Client: My target is Endonuclease V from Euteleostomi: EASQMSASPSEELLKQWESEQDRLRQRLLEEDTEAWQRDRNFSGLERVAGVDLSYIKGDHVNACAQLVVLSYPQLEVVYEDSQMVALTAPYLAGFLAFRESSALLERLQRLEHNQPHLLPQVVFVDGNGLLHHREFGLACHLGVLSGLPCVGVAKNLLQVQGVHKGEEHRAQVAALKKAGDSFPLTAASGRVLGKALRSSDNSSKPVYVSVGHKISVDTAVRLTHSCCRYRVPEPIRQ

The starting design is a nanobody: QVQLVESGGGLVQPGRSLRLSCAASGYTYSFGFQAWYRQAPGKQRELVASINLRDEKDYADSVKGRFTISRDNGKNTVYLQMNSLKPEDTAVYYCNVNFGGYWGQGTQVTVSS

Predicted starting complex, target first:
């Protein structure tokens, strides 16, 4: 059916968010930009952070936005900030970061204002970076908006074009023998969106690591592994 | 609540300069992502300039070399210095803080002879 009325509010918002996401993508860096990233032992890295946004069960508006900063390599908590926030932007599939980025960025902003010496040198985001339907997930948003290196770490595989939970995926997971082993998650286009990482000898279920910003996928995987005492990296485990 | 008030717009001739200001009130944190967007009639709102938490500045290709974003932490104010203005720069200019979290009402810039 064709109406002569203008596009619905959701359709107009989708077009605007597509345009904005495309502009943010132009600023994304999928490469190592920091000296510590190139060192075999990450010499120079002293602070890593994790961020998470957790909705109250059955509540589509209220969530807890959380930031923790850990010392590196000790992985001891040096800063915490959590706040209940109200998320008012509409939900549109593929654009969840437009709802969630503001709250997480605000946590980093508060840290920089109150204790700037604790600003992290890299942020782990509970969620995806490039492993995303539009190849620009929450970790990518937060990275570009903050200017900080960001890594997406997801506990479950987000299925996108060419990356599916099937026999081949299960076989690749089964082939991961020891902590540190990984395999690439390749889109139908041939682009590597992230890697599945066996992060612990005590768990056969991998975590799914993807680039957010200012880090290569291989460095992101090495770093994520170095931050794991258990399956989930410590900045995310909280 | 956080309120953003833009000022400094107006009617100017091509080649001239304007300086926009966006003053924030009720905003308790020094900085995060701050941006200027613009929207001409019949067009989508577009990013003009931004400054992120790490003080990295970014500009639309159409304004590079002519516009400069800056901020004053002590005044909770972000600025857009617009030099060598062209008729194509005519638009309502909007201040945005915290990536869509807070928007001003806009200030009109008209570049015409």
């Amino acid at each position: 059916e064709a109406s002569q009325m203008s596009a619905s509010p959701s359709e107009e918002l989708l077009k605007q968010w597509e345009s904005e996401q495309d502009r943010l993508r132009q600023r994304l860096l999928e490469e190592d930009t920091e000296a510590w990233q190139r060192d075999r032992n990450f010499s120079g890295l002293e602070r890593v952070a994790g961020v998470d946004l957790s909705y109250i069960k059955g509540d589509h508006v209220n969530a807890c936005a959380q930031l923790v900063v850990l010392s590196y390599p000790q992985l001891e908590v040096v800063y915490e900030d959590s706040q209940m926030v109200a998320l008012t932007a509409p939900y549109l599939a593929g654009f969840l970061a437009f709802r969630e980025s503001s709250a997480l960025l605000e946590r980093l902003q508060r840290l920089e204002h109150n204790q700037p010496h604790l600003l992290p040198q890299v942020v782990f985001v509970d969620g995806n970076g490039l492993l995303h339907h539009r190849e620009f997930g929450l970790a990518c948003h937060l990275g570009v908006l903050s200017g900080l290196p960001c890594v997406g770490v997801a506990k479950n595989l987000l299925q996108v074009q060419g990356v599916h939970k099937g026999e081949e995926h299960r076989a690749q997971v089964a082939a991961l023998k020891k902590a540190g082993d990984s395999f690439p998650l390749t889109a139908a286009s041939g682009r590597v969106l992230g890697k599945a990482l066996r992060s612990s000898d005590n768990s056969s279920k991998p975590v799914y690591v993807s680039v957010g910003h200012k880090i290569s996928v291989d460095t992101a995987v090495r770093l994520t592994h170095s931050c794991c005492r258990y399956r989930v990296p410590e900045p995310i485990r909280q | 609540q956080v309120q953003l008030v833009e000022s400094g717009g107006g009617l100017v001739q091509p080649g001239r300069s304007l300086r926009l200001s966006c003053a924030a009130s009720g905003y308790t944190y020094s900085f995060g992502f701050q941006a200027w967007y613009r929207q001409a009639p019949g067009k989508q709102r577009e990013l003009v300039a931004s400054i992120n938490l790490r003080d990295e500045k970014d500009y639309a290709d159409s304004v590079k070399g002519r516009f400069t974003i800056s901020r004053d932490n002590g005044k909770n104010t972000v600025y857009l210095q617009m030099n060598s203005l062209k008729p194509e720069d005519t638009a309502v200019y909007y201040c945005n803080v915290n990536f869509g979290g807070y928007w001003g009402q806009g200030t009109q810039v008209t570049v015409s002879s």

How does it sit on the target?

Consultant: None of these binders has been made or assayed, so structures and outcomes alike are computed. Numbering runs sequentially along each chain, with no antibody scheme.

The binder covers a largely helical surface. In CDR1, Tyr29 and Ser30 hydrogen-bond to target Arg110 and His113. In CDR2, Asn52, Leu53 and Arg54 follow the target's Val144 to Leu148, where a helix runs into a loop, while Glu56 and Asp58 form salt bridges with target Lys214 and Arg27. In CDR3, Phe99 nestles among the target's Leu24, Phe98, Ser101, His141 and Leu145.

Client: What happens with Tyr27→Leu and Asn52→Asp in the binder?

Consultant: The variant ranks far worse than the start, which remains our reference, the best design so far. Tyr27 only grazes target Gln109, whereas Asn52 hydrogen-bonds to the backbone of target Val144. Aspartate lacks the amide's hydrogen-bond donor, a plausible cause, but the variant has no reliable placement and neither replacement is isolated.

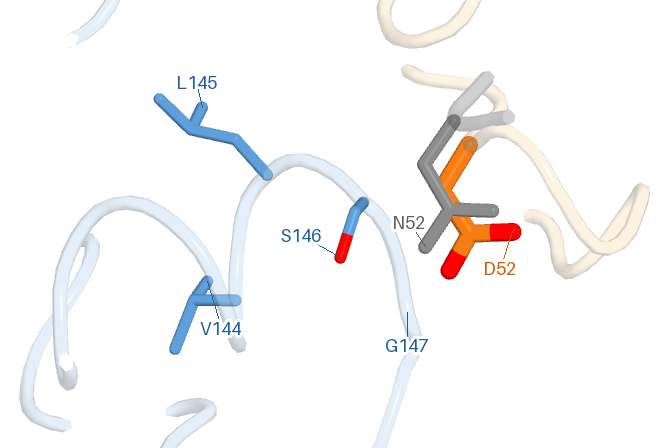
Asn52→Asp beside target Val144 to Gly147, with the old side chain gray, the new one orange and target residues blue. Each close-up shows one of several predicted models, with close polar atoms joined by dashes; the text counts only contacts that most of the models share.

Client: And Leu53→Arg with Phe99→Trp?

Consultant: That pair underperforms badly in silico. In the reference, Leu53 rests against target Gln109, Glu112 and Ser146, and Phe99 occupies a mostly hydrophobic patch. Tryptophan may be too bulky there, or arginine may fit poorly, but no trustworthy complex emerges to settle it.

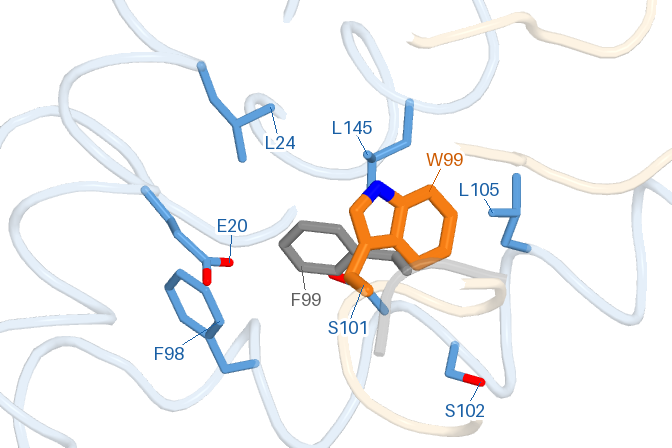
Phe99→Trp laid onto the reference pose, near target Leu24, Phe98 and Leu145.

Client: What about Phe31→Leu and Asn98→Leu?

Consultant: This variant ranks better and becomes the reference. Position 31 in CDR1 only brushes target Gln109, before and after. In CDR3, Asn98 simply lies against target Ser102, while Leu98 makes a backbone hydrogen bond to it and reaches target Leu105 and Glu106. Binder Tyr29 and Leu47 also gain hydrogen bonds to target Glu106 and Arg23. Added nonpolar packing along the helix probably helps, though the credit belongs to the pair.

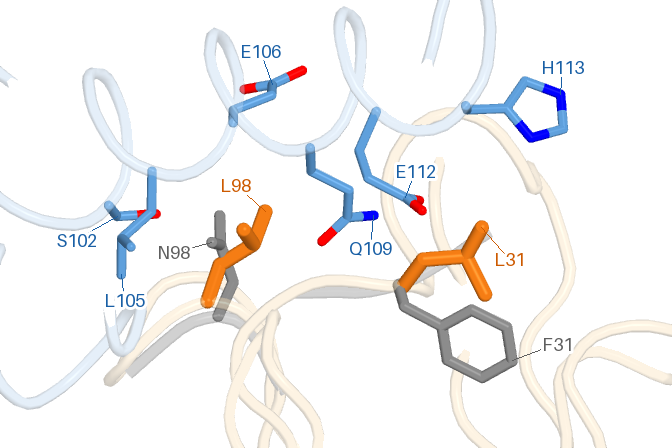
Asn98→Leu and Phe31→Leu with target Ser102, Leu105, Glu106 and Gln109.

Client: How do Ser30→Gly and Leu98→Tyr fare?

Consultant: They are inferior by the score. Either residue at 30 scarcely meets target Gln109, but Tyr98 holds no lasting contact, giving up everything Leu98 has. Binder Leu47 loses its bond to target Arg23, though Leu53 gains a backbone bond to target Leu145. I suspect the ring cannot sit where leucine does.

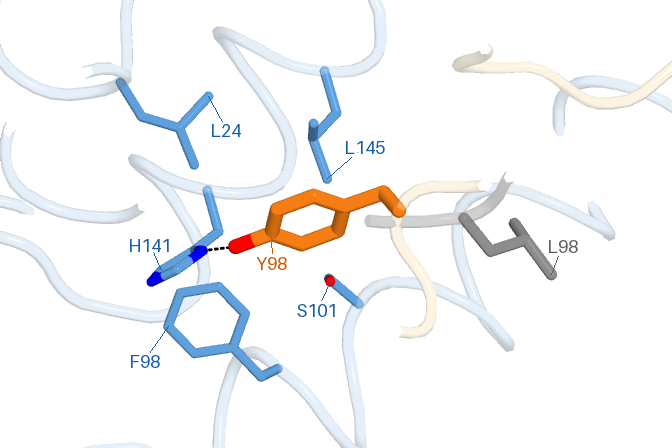
Leu98→Tyr, with the old binder laid onto the new pose, near target Leu24, Phe98 and Leu145.

Client: Suppose we combine Thr28→Ser, Leu31→Val, Leu53→Phe and Phe99→Leu.

Consultant: That is predicted to diminish binding greatly. Some contacts grow: Ser28 now skims target His113, Val31 gains a backbone bond to target Gln109, and Phe53 reaches target Leu108 and Leu148. However, Leu99 keeps only target Phe98 and Leu145 from its patch, and hydrogen bonds to target Glu20, Arg23 and Glu106 disappear elsewhere. Those losses may outweigh the gains.

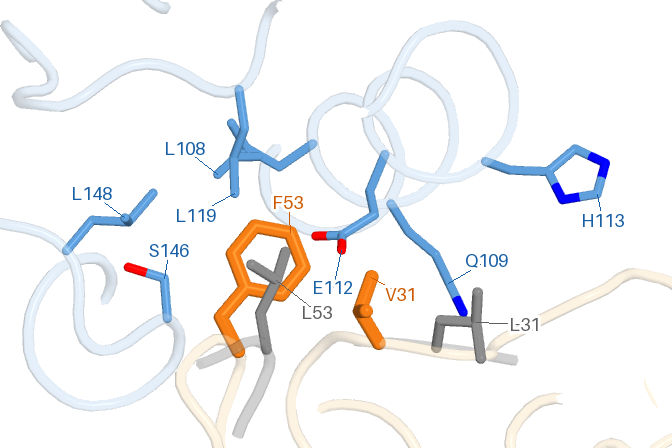
Leu53→Phe and Leu31→Val with target Leu108, Gln109, Glu112, Ser146 and Leu148.

Client: What do Leu53→Tyr and Gly100→Leu do?

Consultant: They rank far worse, with no dependable binding position. Leu53 sits against target Glu112 and Ser146, where tyrosine could be crowded. Gly100 has no persistent contact, but glycine may allow a CDR3 shape that leucine resists.

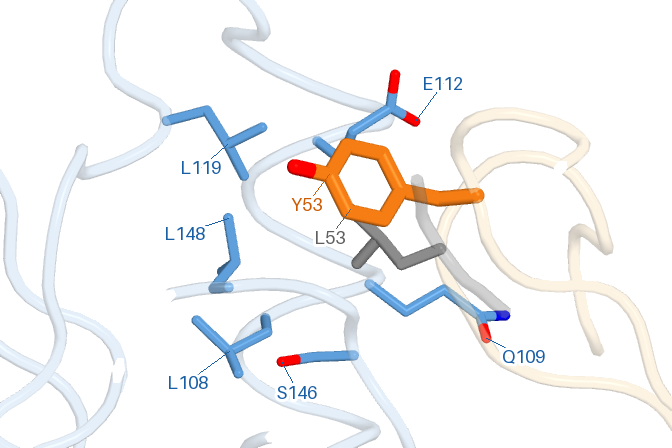
Leu53→Tyr laid onto the reference pose, among target Leu108, Glu112, Leu119 and Ser146.

Client: And Tyr27→Leu, Tyr29→His, Leu31→Tyr and Asn52→Gln together?

Consultant: The set is far inferior by the score, and its placement is uncertain. In the reference, positions 27 and 31 make little or no contact, while Tyr29 bonds to target Glu106 and Asn52 to target Val144. Glutamine keeps the amide but extends it by a carbon, perhaps overshooting that backbone, although any of the replacements could be responsible.

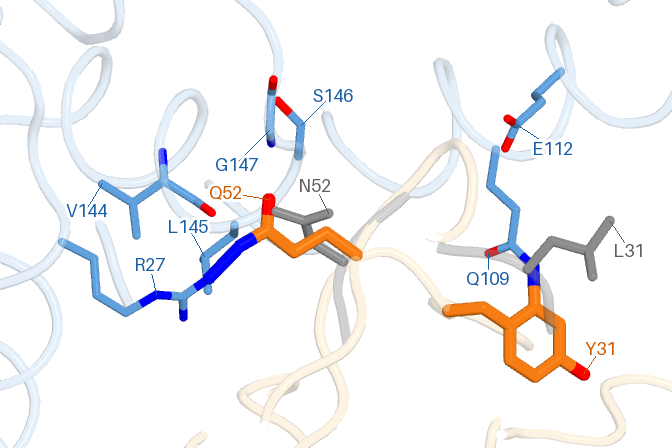
Asn52→Gln and Leu31→Tyr with target Gln109, Glu112 and Val144 to Gly147.

Client: What about Leu31→Asn alone?

Consultant: It outperforms the reference in silico and takes its place. Where leucine merely grazes target Gln109, asparagine lies against target Glu112 and hydrogen-bonds to it. A small hydrogen-bond donor seems to suit this polar stretch of helix. The gain comes even though binder Tyr29 loses its bond to target Glu106 and binder Arg54 now lies near the similarly charged target Lys214.

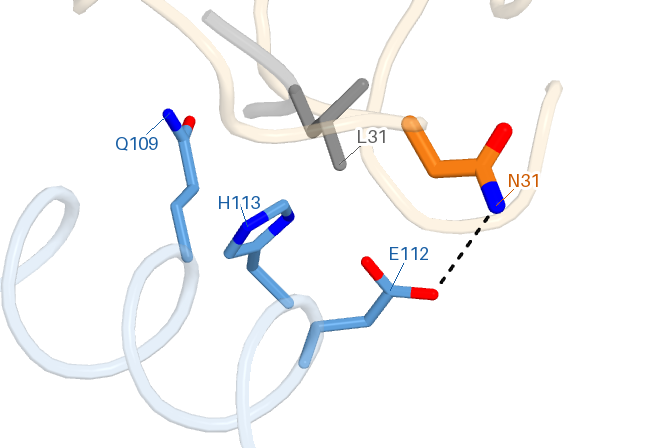
Leu31→Asn beside target Gln109, Glu112 and His113.

Client: How does Ser30→Asp with Glu56→Trp compare?

Consultant: It ranks far worse, and no clear binding mode is predicted. Tryptophan cannot keep Glu56's salt bridge to target Lys214. Ser30 lightly touches target Glu112 and His113, so aspartate would also bring two acids close together. Either change in charge could hurt.

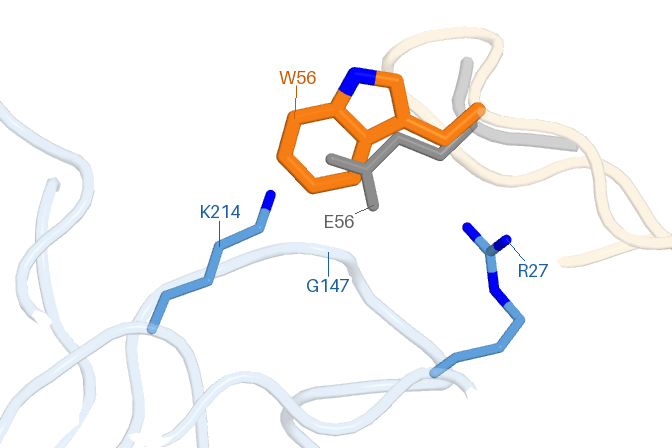
Glu56→Trp laid onto the reference pose, near target Arg27, Gly147 and Lys214.

Client: And Asn52→Glu with Leu53→Val?

Consultant: These are predicted to diminish binding sharply, leaving no credible pose. In the reference, Asn52 bonds to the backbone of target Val144, and Leu53 pairs backbone to backbone with target Ser146. Glutamate is longer than asparagine and lacks its donor, while valine branches close to the main chain, so either might disturb this close fit.

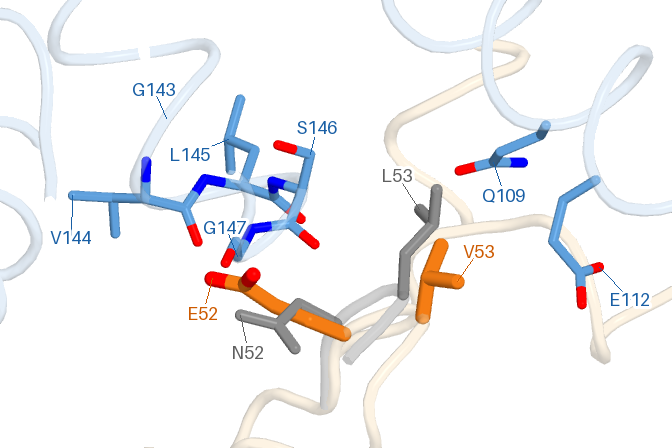
Leu53→Val and Asn52→Glu laid onto the reference pose, near target Gln109, Val144 and Ser146.

Client: What comes of Arg54→Ser and Leu98→Trp?

Consultant: The variant underperforms heavily in silico and cannot be placed with confidence. Serine removes a positive charge near target Lys214, but may sacrifice Arg54's packing against target Gly147 and Leu148. Tryptophan, like tyrosine earlier, may be too large for Leu98's place beside target Leu105 and Glu106.

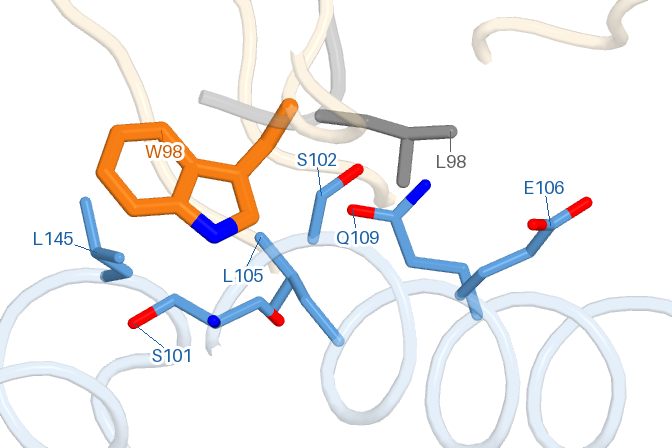
Leu98→Trp laid onto the reference pose, beside target Ser102, Leu105 and Glu106.

Client: How about Thr28→Val and Asp58→His?

Consultant: That ranks worse. Asp58 forms salt bridges with target Arg23 and Arg27, whereas the mostly neutral histidine only leans on Arg27. Val28 loses Thr28's backbone bond to target His113, and binder Asn52 loses its bond to target Val144. The missing negative charge is a likely contributor.

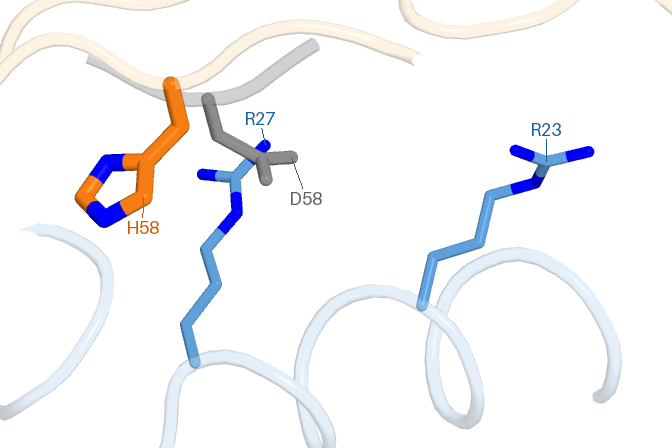
Asp58→His with target Arg23 and Arg27.

Client: What about Tyr29→Phe, Phe33→Tyr, Asp58→Glu and Gly101→Asn?

Consultant: Together they are predicted to boost binding, and all carry into the new reference. Glu58 keeps the salt bridges to target Arg23 and Arg27 and adds packing against Arg23, perhaps through its longer reach. The others lose contact: Phe29 leaves target Arg110, Tyr33 retains only target Leu145, and Asn101 lacks glycine's faint touch on target Ser102.

Nearby, binder Thr28 gains a backbone bond to target Gln109, and Asn31 now bonds to target Glu112 through the backbone instead. These mixed contacts don't clearly explain the gain.

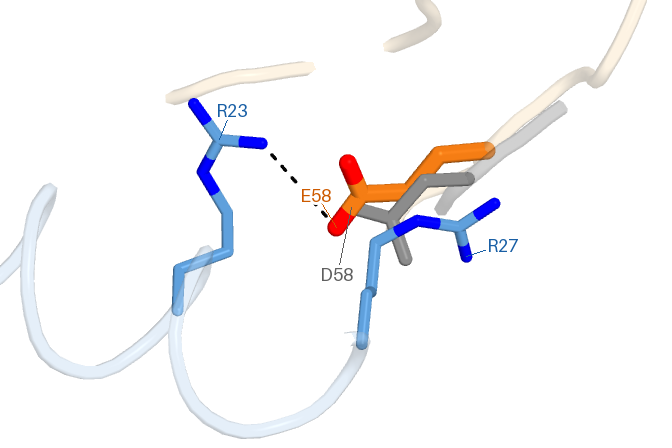
Asp58→Glu with target Arg23 and Arg27.

Client: And Arg54→Asn, Glu56→Arg, Glu58→Pro and Phe99→His?

Consultant: By the score that is far inferior, with no convincing complex. Arg56 would face target Lys214 with a like charge, Pro58 cannot pair with the target's arginines, and His99 brings polarity to a hydrophobic patch. Asn54 may also lose packing against target Gly147 and Leu148. Their effects can't be separated.

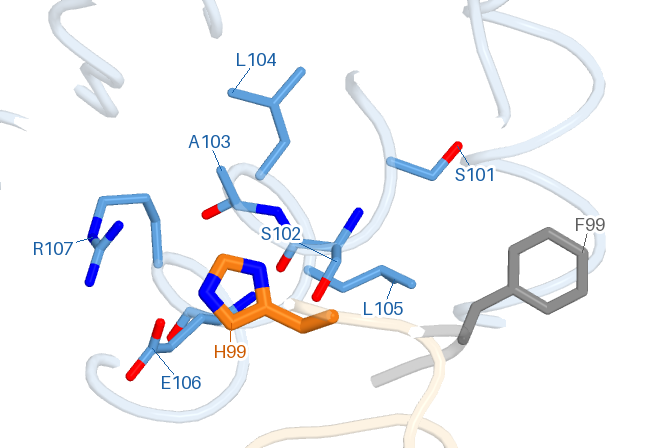
Phe99→His laid onto the reference pose, with target Ser101 to Arg107.

Client: Which design is best overall?

Consultant: The current reference, which ranks far better than the start and has a confidently predicted interface. It carries Tyr29→Phe, Phe31→Asn, Phe33→Tyr, Asp58→Glu, Asn98→Leu and Gly101→Asn.

Its sequence is: QVQLVESGGGLVQPGRSLRLSCAASGYTFSNGYQAWYRQAPGKQRELVASINLRDEKEYADSVKGRFTISRDNGKNTVYLQMNSLKPEDTAVYYCNVLFGNYWGQGTQVTVSS

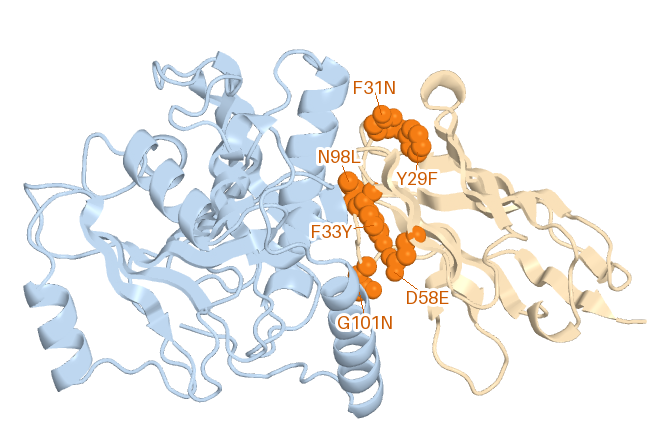
The whole final complex, with the target pale blue, the binder pale orange and side chains that differ from the start as orange spheres.

Client: So what does this target want from a binder?

Consultant: The predictions favor closely sized hydrophobic residues in CDR3: leucine at 98 against target Leu105 and Glu106, and phenylalanine at 99 against target Leu24, Phe98 and Leu145. In CDR2, they favor Asn52, Leu53 and Arg54 bonding to the target backbone at Val144 and Ser146, with acids at 56 and 58 facing target Lys214, Arg23 and Arg27. Framework Tyr37 and Leu47 add support around target Glu20 and Arg23. In CDR1, they favor a small polar residue at 31 near target Glu112, and asparagine there is the only replacement judged alone.

The cautions come from combined replacements, so they are less certain. The predictions favor leaving 52 and 53 as they are, and avoiding large aromatics at 98, a larger, smaller or more polar residue at 99, and any loss of negative charge at 56 or 58.